# Mutating a minibinder against a DUF3240 domain-containing protein

The target was a DUF3240 domain-containing protein from a Spirochaetaceae bacterium.

Target sequence: MDVTRTEIIANRALEEDIIERLREHGVPPLYTKVPAVHGAGSSGERHGDHVWPEENVLFLFYTDGAVARTIVDVVRSIKRQYPDTGVKLYQYQVDAIVL

Starting binder sequence: NERLAQLIRNLLQVARKFGGEPAIQRAVDELERYVPEYPGGRLASPREEYEAIQLALEVVRRLRRENPESSYLLAIENRLVKRAEEALQ

Co-folded model of the target and the binder:
Amino acid sequence: MDVTRTEIIANRALEEDIIERLREHGVPPLYTKVPAVHGAGSSGERHGDHVWPEENVLFLFYTDGAVARTIVDVVRSIKRQYPDTGVKLYQYQVDAIVL
Amino acid sequence: NERLAQLIRNLLQVARKFGGEPAIQRAVDELERYVPEYPGGRLASPREEYEAIQLALEVVRRLRRENPESSYLLAIENRLVKRAEEALQ
């Protein structure tokens, strides 16, 4: 069974927006969320200051390809609306092992 | 709720560091009385939530005047507006 793992690492300011828009686009609320992850990264060019908090949230999804594509589209729309707010998305194909 | 408190804590960090106006700092001082300092803390009552949202909106709107290009501050304002609208329902 083909399963796509989708990882979203986003600034916590966007946490509710991500949840809400995915729900509005019919993505099932079957995800694992890791609150309060921290990492190093560039969030833009602004006098070298790190103005915005670096606290992130991690979402993990395991879905079919159609839902995975929907998740990508939703996150892209969020990134277009808030382009200097940190959002990263990664996807992997995995096998679901029946136990 | 905890998500609202966390959103406000994030705003306070930015406002303390980069809010240049005395009015911003006074609003930040008042807002801090509503928000727990530790992660996972939450606002104590619906009345405190309403008051904190209004103060947070004042802070973020003033910060946005100084930083009109920031989509981070825009995201915070938009979420606060939505929370204020939900409080009216």

All structures and effects on binding described here were predicted by computation, and none was measured.

## Design 1: R79K

Binder R79, on helix 4, formed salt bridges with target E16, D17 and E20. Replacing it with lysine reduced predicted binding, and the binder could not be placed reliably. Lysine kept the charge, so arginine's broader guanidinium group probably mattered for reaching several carboxylates at once.

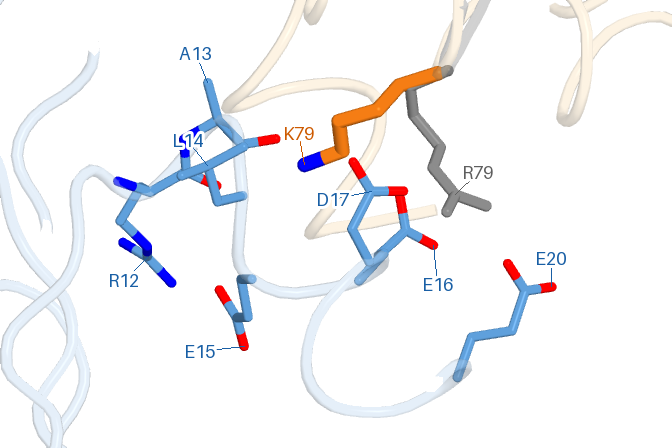
R79K overlaid on the parent pose, with the old side chain gray, the new one orange and target residues, including E16, D17 and E20, blue. Each close-up shows one of several predicted models, with close polar atoms joined by dashes; only those that persist from model to model count as bonds in the text.

## Design 2: N10A and K82Y

On binder helix 1, N10 rested against target P53, while K82 on helix 4 paired with target E20. Predicted binding was reduced, leaving the pose uncertain. Losing the salt bridge was a plausible cause, but neither mutation was tested alone.

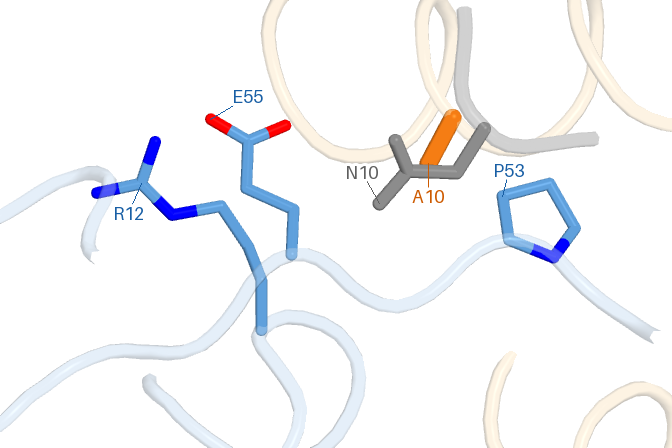
N10A beside target R12, P53 and E55.

## Design 3: R83Y

R83, on binder helix 4, made a salt bridge to target E16. With tyrosine there, predicted binding was essentially unchanged, and the mutation was not kept. Y83 lay against E16 and hydrogen-bonded to it, and binder S71 gained a hydrogen bond to target T85. These contacts may have offset the lost charge pair.

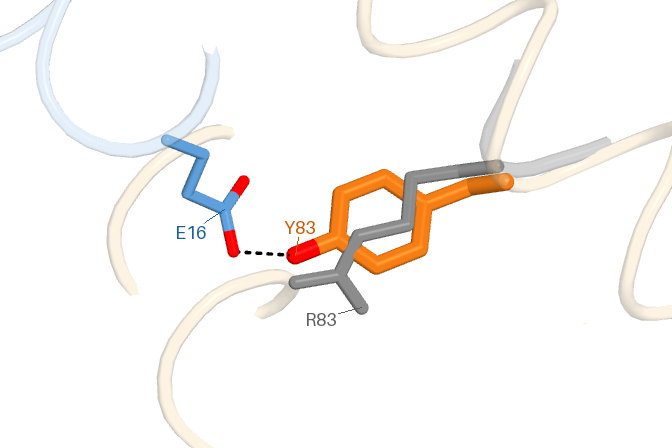
R83Y beside target E16.

## Design 4: R79M

Methionine replaced the binder arginine that bridged target E16, D17 and E20. This reduced predicted binding and gave no dependable pose. Although long and flexible, methionine offered no charge and, like lysine, probably could not reproduce arginine's network.

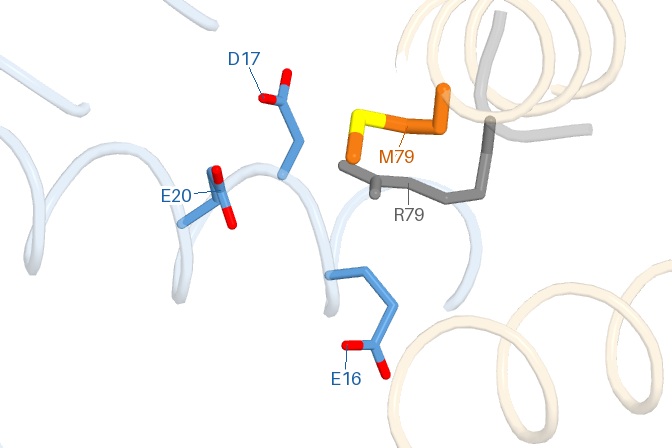
R79M facing target E16, D17 and E20.

## Design 5: E69K, S71R, Y72W and R79I

Binder loop residue E69 grazed target D84. On helix 4, S71 touched target Y82 and hydrogen-bonded to D84, Y72 lay against target N11, A13, W52 and P53, and R79 met the acidic patch. Together the mutations reduced predicted binding, and the new contacts were unclear. Altering several interface residues at once probably removed too much support.

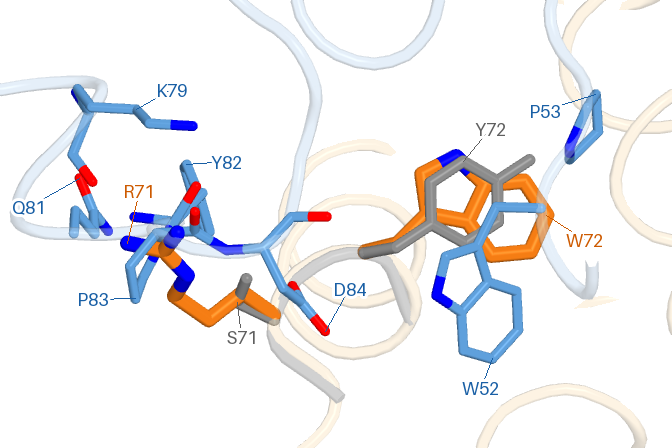
Y72W and S71R overlaid on the parent pose, near target W52, P53, Y82 and D84.

## Design 6: K17E, N67D, L74P and R83L

Binder K17 (helix 1) and N67 (a loop) had no lasting target contacts. On helix 4, L74 touched target Y82 and R83 paired with target E16. Predicted binding was reduced, with no trustworthy pose. Proline, which lacks a backbone NH, may have disturbed the helix, though its effect was not isolated.

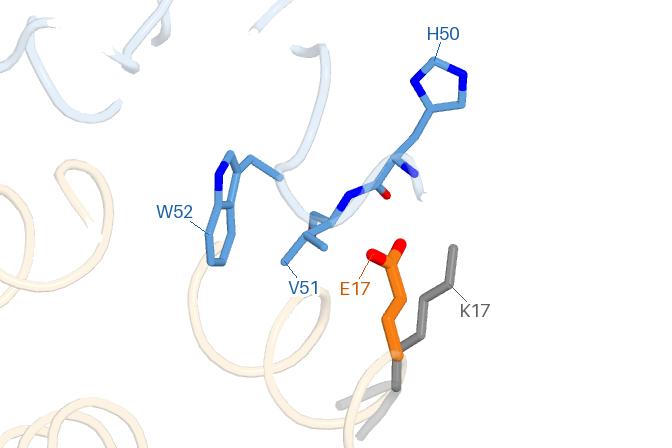
K17E overlaid on the parent pose, near target H50, V51 and W52.

## Design 7: A75P

The small A75, on binder helix 4, sat against target Y82. Proline reduced predicted binding and left the binder's position in doubt. Its ring may have distorted the helix or crowded this close contact.

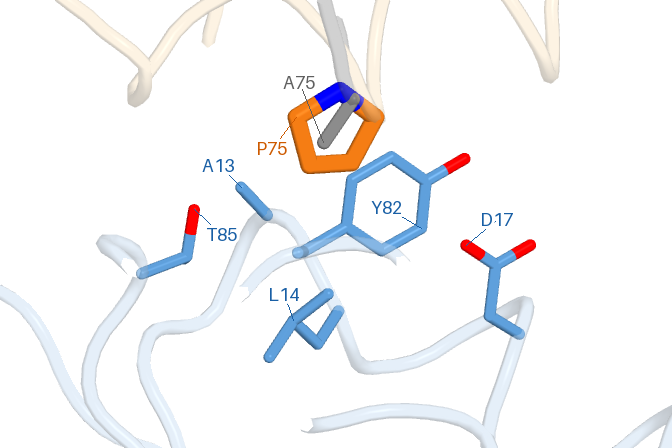
A75P among target A13, L14, D17, Y82 and T85.

## Design 8: Q6R, E49R, Y72N and R83Y

Binder Q6, on helix 1, touched target R12 and hydrogen-bonded to target E55, whereas E49 on helix 3 had no stable target partner. Binder Y72 covered the target surface around A13 and W52, and R83 paired with target E16. The combination reduced predicted binding and yielded no reliable contacts. Because R83Y alone had been tolerated, suspicion fell on the others, including the small, polar asparagine at position 72.

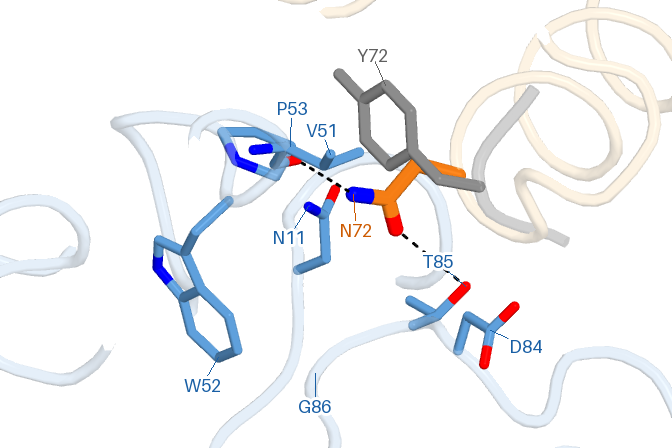
Y72N near target N11, W52, P53, D84 and T85.

## Design 9: S71R

At the start of binder helix 4, S71 touched target Y82 and shared backbone and side-chain hydrogen bonds with target D84. Predicted binding was reduced with arginine, and no clear pose emerged. Despite a charge complementary to D84, arginine was probably too large to preserve serine's short-range bonds.

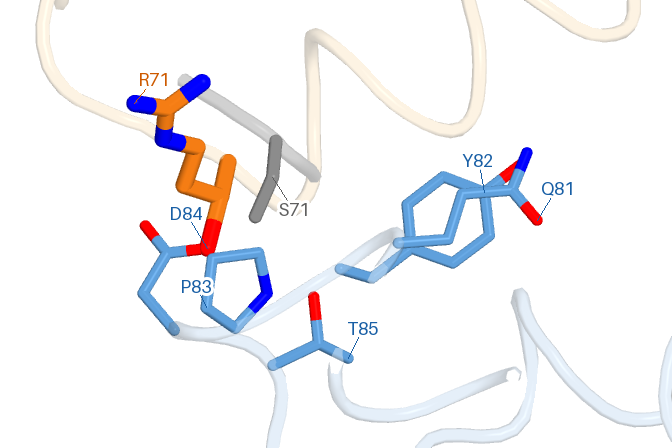
S71R beside target Y82, P83, D84 and T85.

## Design 10: N78I

N78, on binder helix 4, hydrogen-bonded to target Y82. Isoleucine reduced predicted binding, and the complex became uncertain. Its side chain could not hydrogen-bond, suggesting that this polar contact mattered.

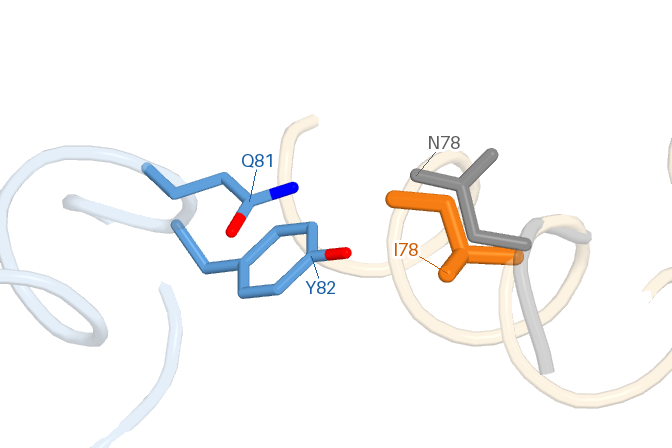
N78I overlaid on the parent pose, near target Q81 and Y82.

## Design 11: E69Y, S71R, Y72K and R79M

Binder E69 and S71 lay by target D84, Y72 by target A13 and W52, and R79 by the acidic patch. Predicted binding was reduced, without a credible pose. S71R and R79M had each been unfavorable alone, so little could be inferred about the other mutations.

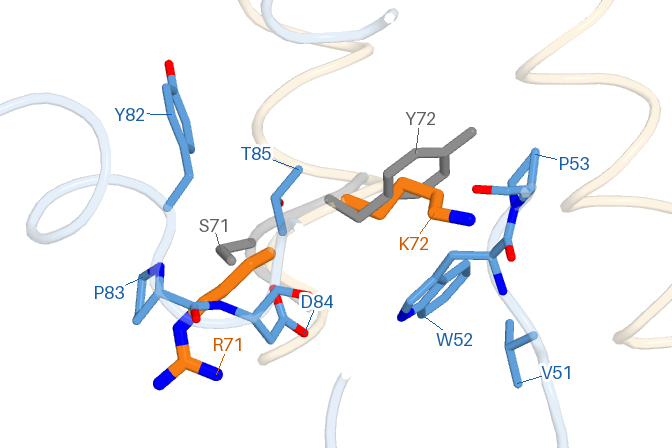
Y72K and S71R overlaid on the parent pose, near target W52, P53, Y82 and D84.

## Design 12: Y72I

Binder Y72 contacted target N11, A13, W52 and P53, and its backbone hydrogen-bonded to target D84 and T85. Isoleucine improved predicted binding, and this design replaced the starting binder as the parent sequence.

The pose shifted, with I72 nestling against target N11, A13, L14 and T85. Binder N10 and I76 now touched target A13, and N10 hydrogen-bonded to the backbone of target R12. Position 72 lost its hydrogen bonds, binder Q6 lost its bond to target E55, and binder V14 left target W52 and P53. The smaller, branched side chain probably allowed a closer fit around A13.

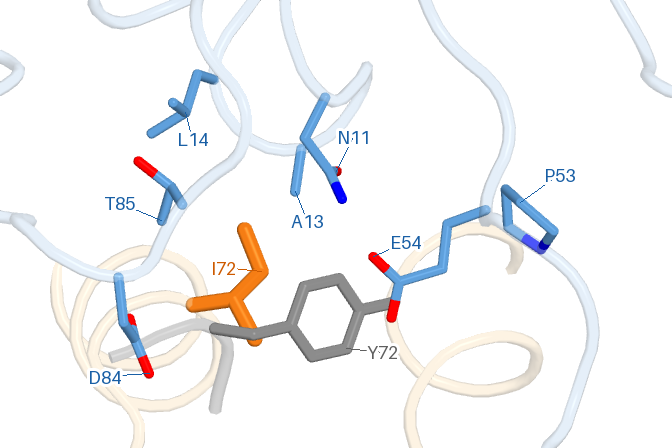
Y72I among target N11, A13, L14 and T85.

## Design 13: K17R and L74E

In the new parent sequence, binder K17 only brushed target E54, and L74 leaned on target Y82. Predicted binding was improved, and both mutations were carried forward. R17 lay along E54 and formed a salt bridge with it, while E74 retained the Y82 contact. The new bridge offered a likely explanation, but the two contributions were not separated.

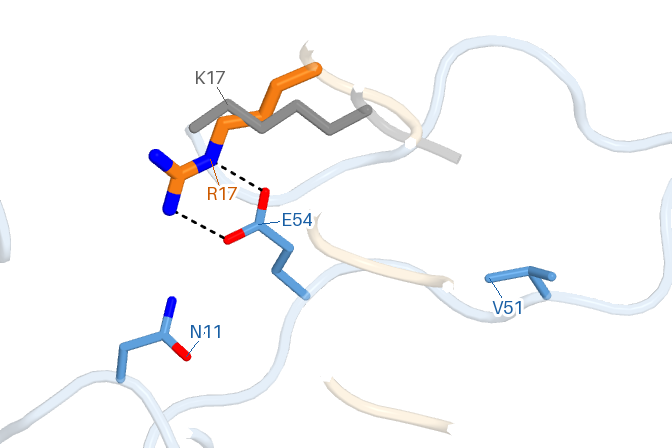
K17R near target N11, V51 and E54.

## Design 14: E32R and V35I

E32, on binder helix 2, skimmed target H50, and loop residue V35 had no persistent target contact. The pair left predicted binding about the same, so the parent sequence was retained. Neither new side chain engaged the target steadily, which probably explained the neutral result.

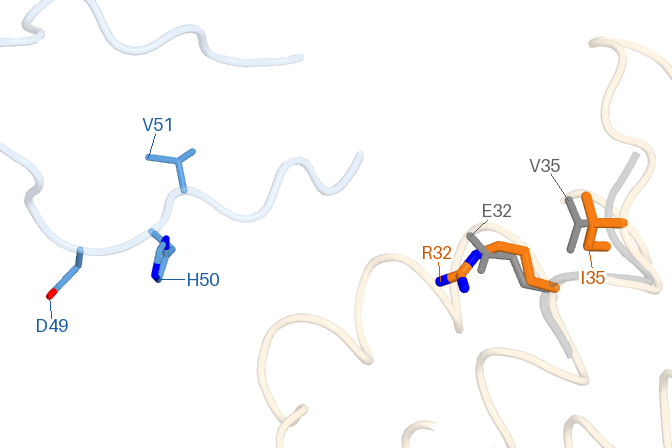
E32R and V35I with target D49, H50 and V51.

## Design 15: R79K

In the current parent sequence, binder R79 rested on target E16 and bridged D17 and E20. Lysine greatly reduced predicted binding and was discarded. K79 kept the E16 and D17 contacts but lost E20. Elsewhere, binder Q13 gained a hydrogen bond to target E55, and binder R16 left target V51. As in design 1, charge alone seemed insufficient to span the acidic patch.

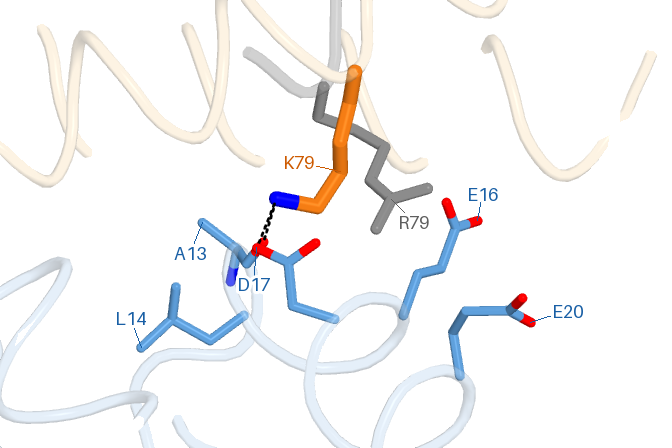
R79K facing target E16, D17 and E20.

## Design 16: L7A, V35I, Q54R and R83Y

Binder L7 (helix 1), V35 (a loop) and Q54 (helix 3) had no sustained target contacts, while R83 paired with target E16. Predicted binding was improved, and all four mutations were kept.

I35 now packed against target W52, and binder Q13 hydrogen-bonded to the backbone of target E55. A7 and R54 still lacked steady target contacts, and Y83 hardly reached E16. The added contacts may have helped, but no single mutation could be credited, especially since V35I and R83Y had appeared in neutral designs.

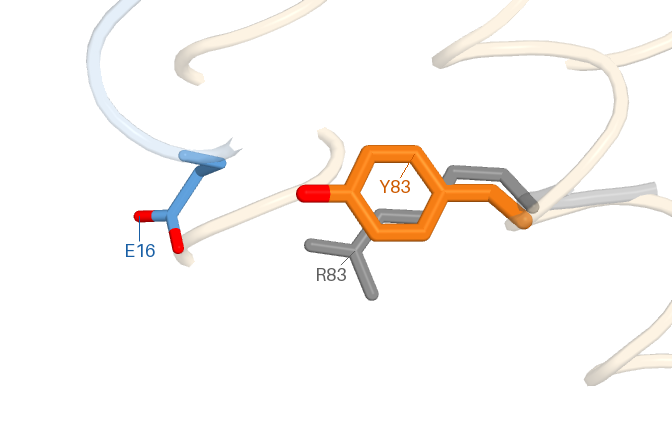
R83Y near target E16.

## The resulting sequence and the target's preferences

Design 16 was the best overall, with predicted binding greatly improved over the start and a confidently modelled interface. It carried L7A, K17R, V35I, Q54R, Y72I, L74E and R83Y.

Final sequence: NERLAQAIRNLLQVARRFGGEPAIQRAVDELERYIPEYPGGRLASPREEYEAIRLALEVVRRLRRENPESSILEAIENRLVKYAEEALQ

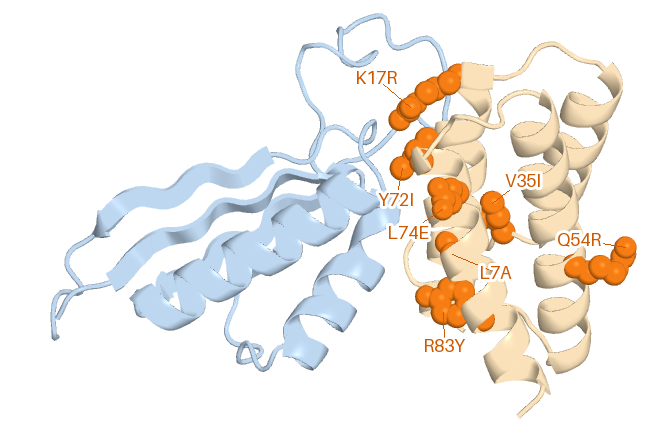
The final complex, with the target pale blue, the binder pale orange and side chains that differ from the start as orange spheres.

The predictions favored an interface carried by binder helix 4: arginine at 79 to span target D17 and E20, a small serine at 71 to bond with target D84, a compact hydrophobic isoleucine at 72 against target A13, and alanine at 75 and polar asparagine at 78 beside target Y82. Evidence from combined mutations also favored binder N10 near target R12, K82 opposite target E20, R17 opposite target E54, and I35 against target W52.

The predictions argued against lysine or methionine at binder position 79, a bulky arginine at 71, a nonpolar isoleucine at 78, and proline within helix 4.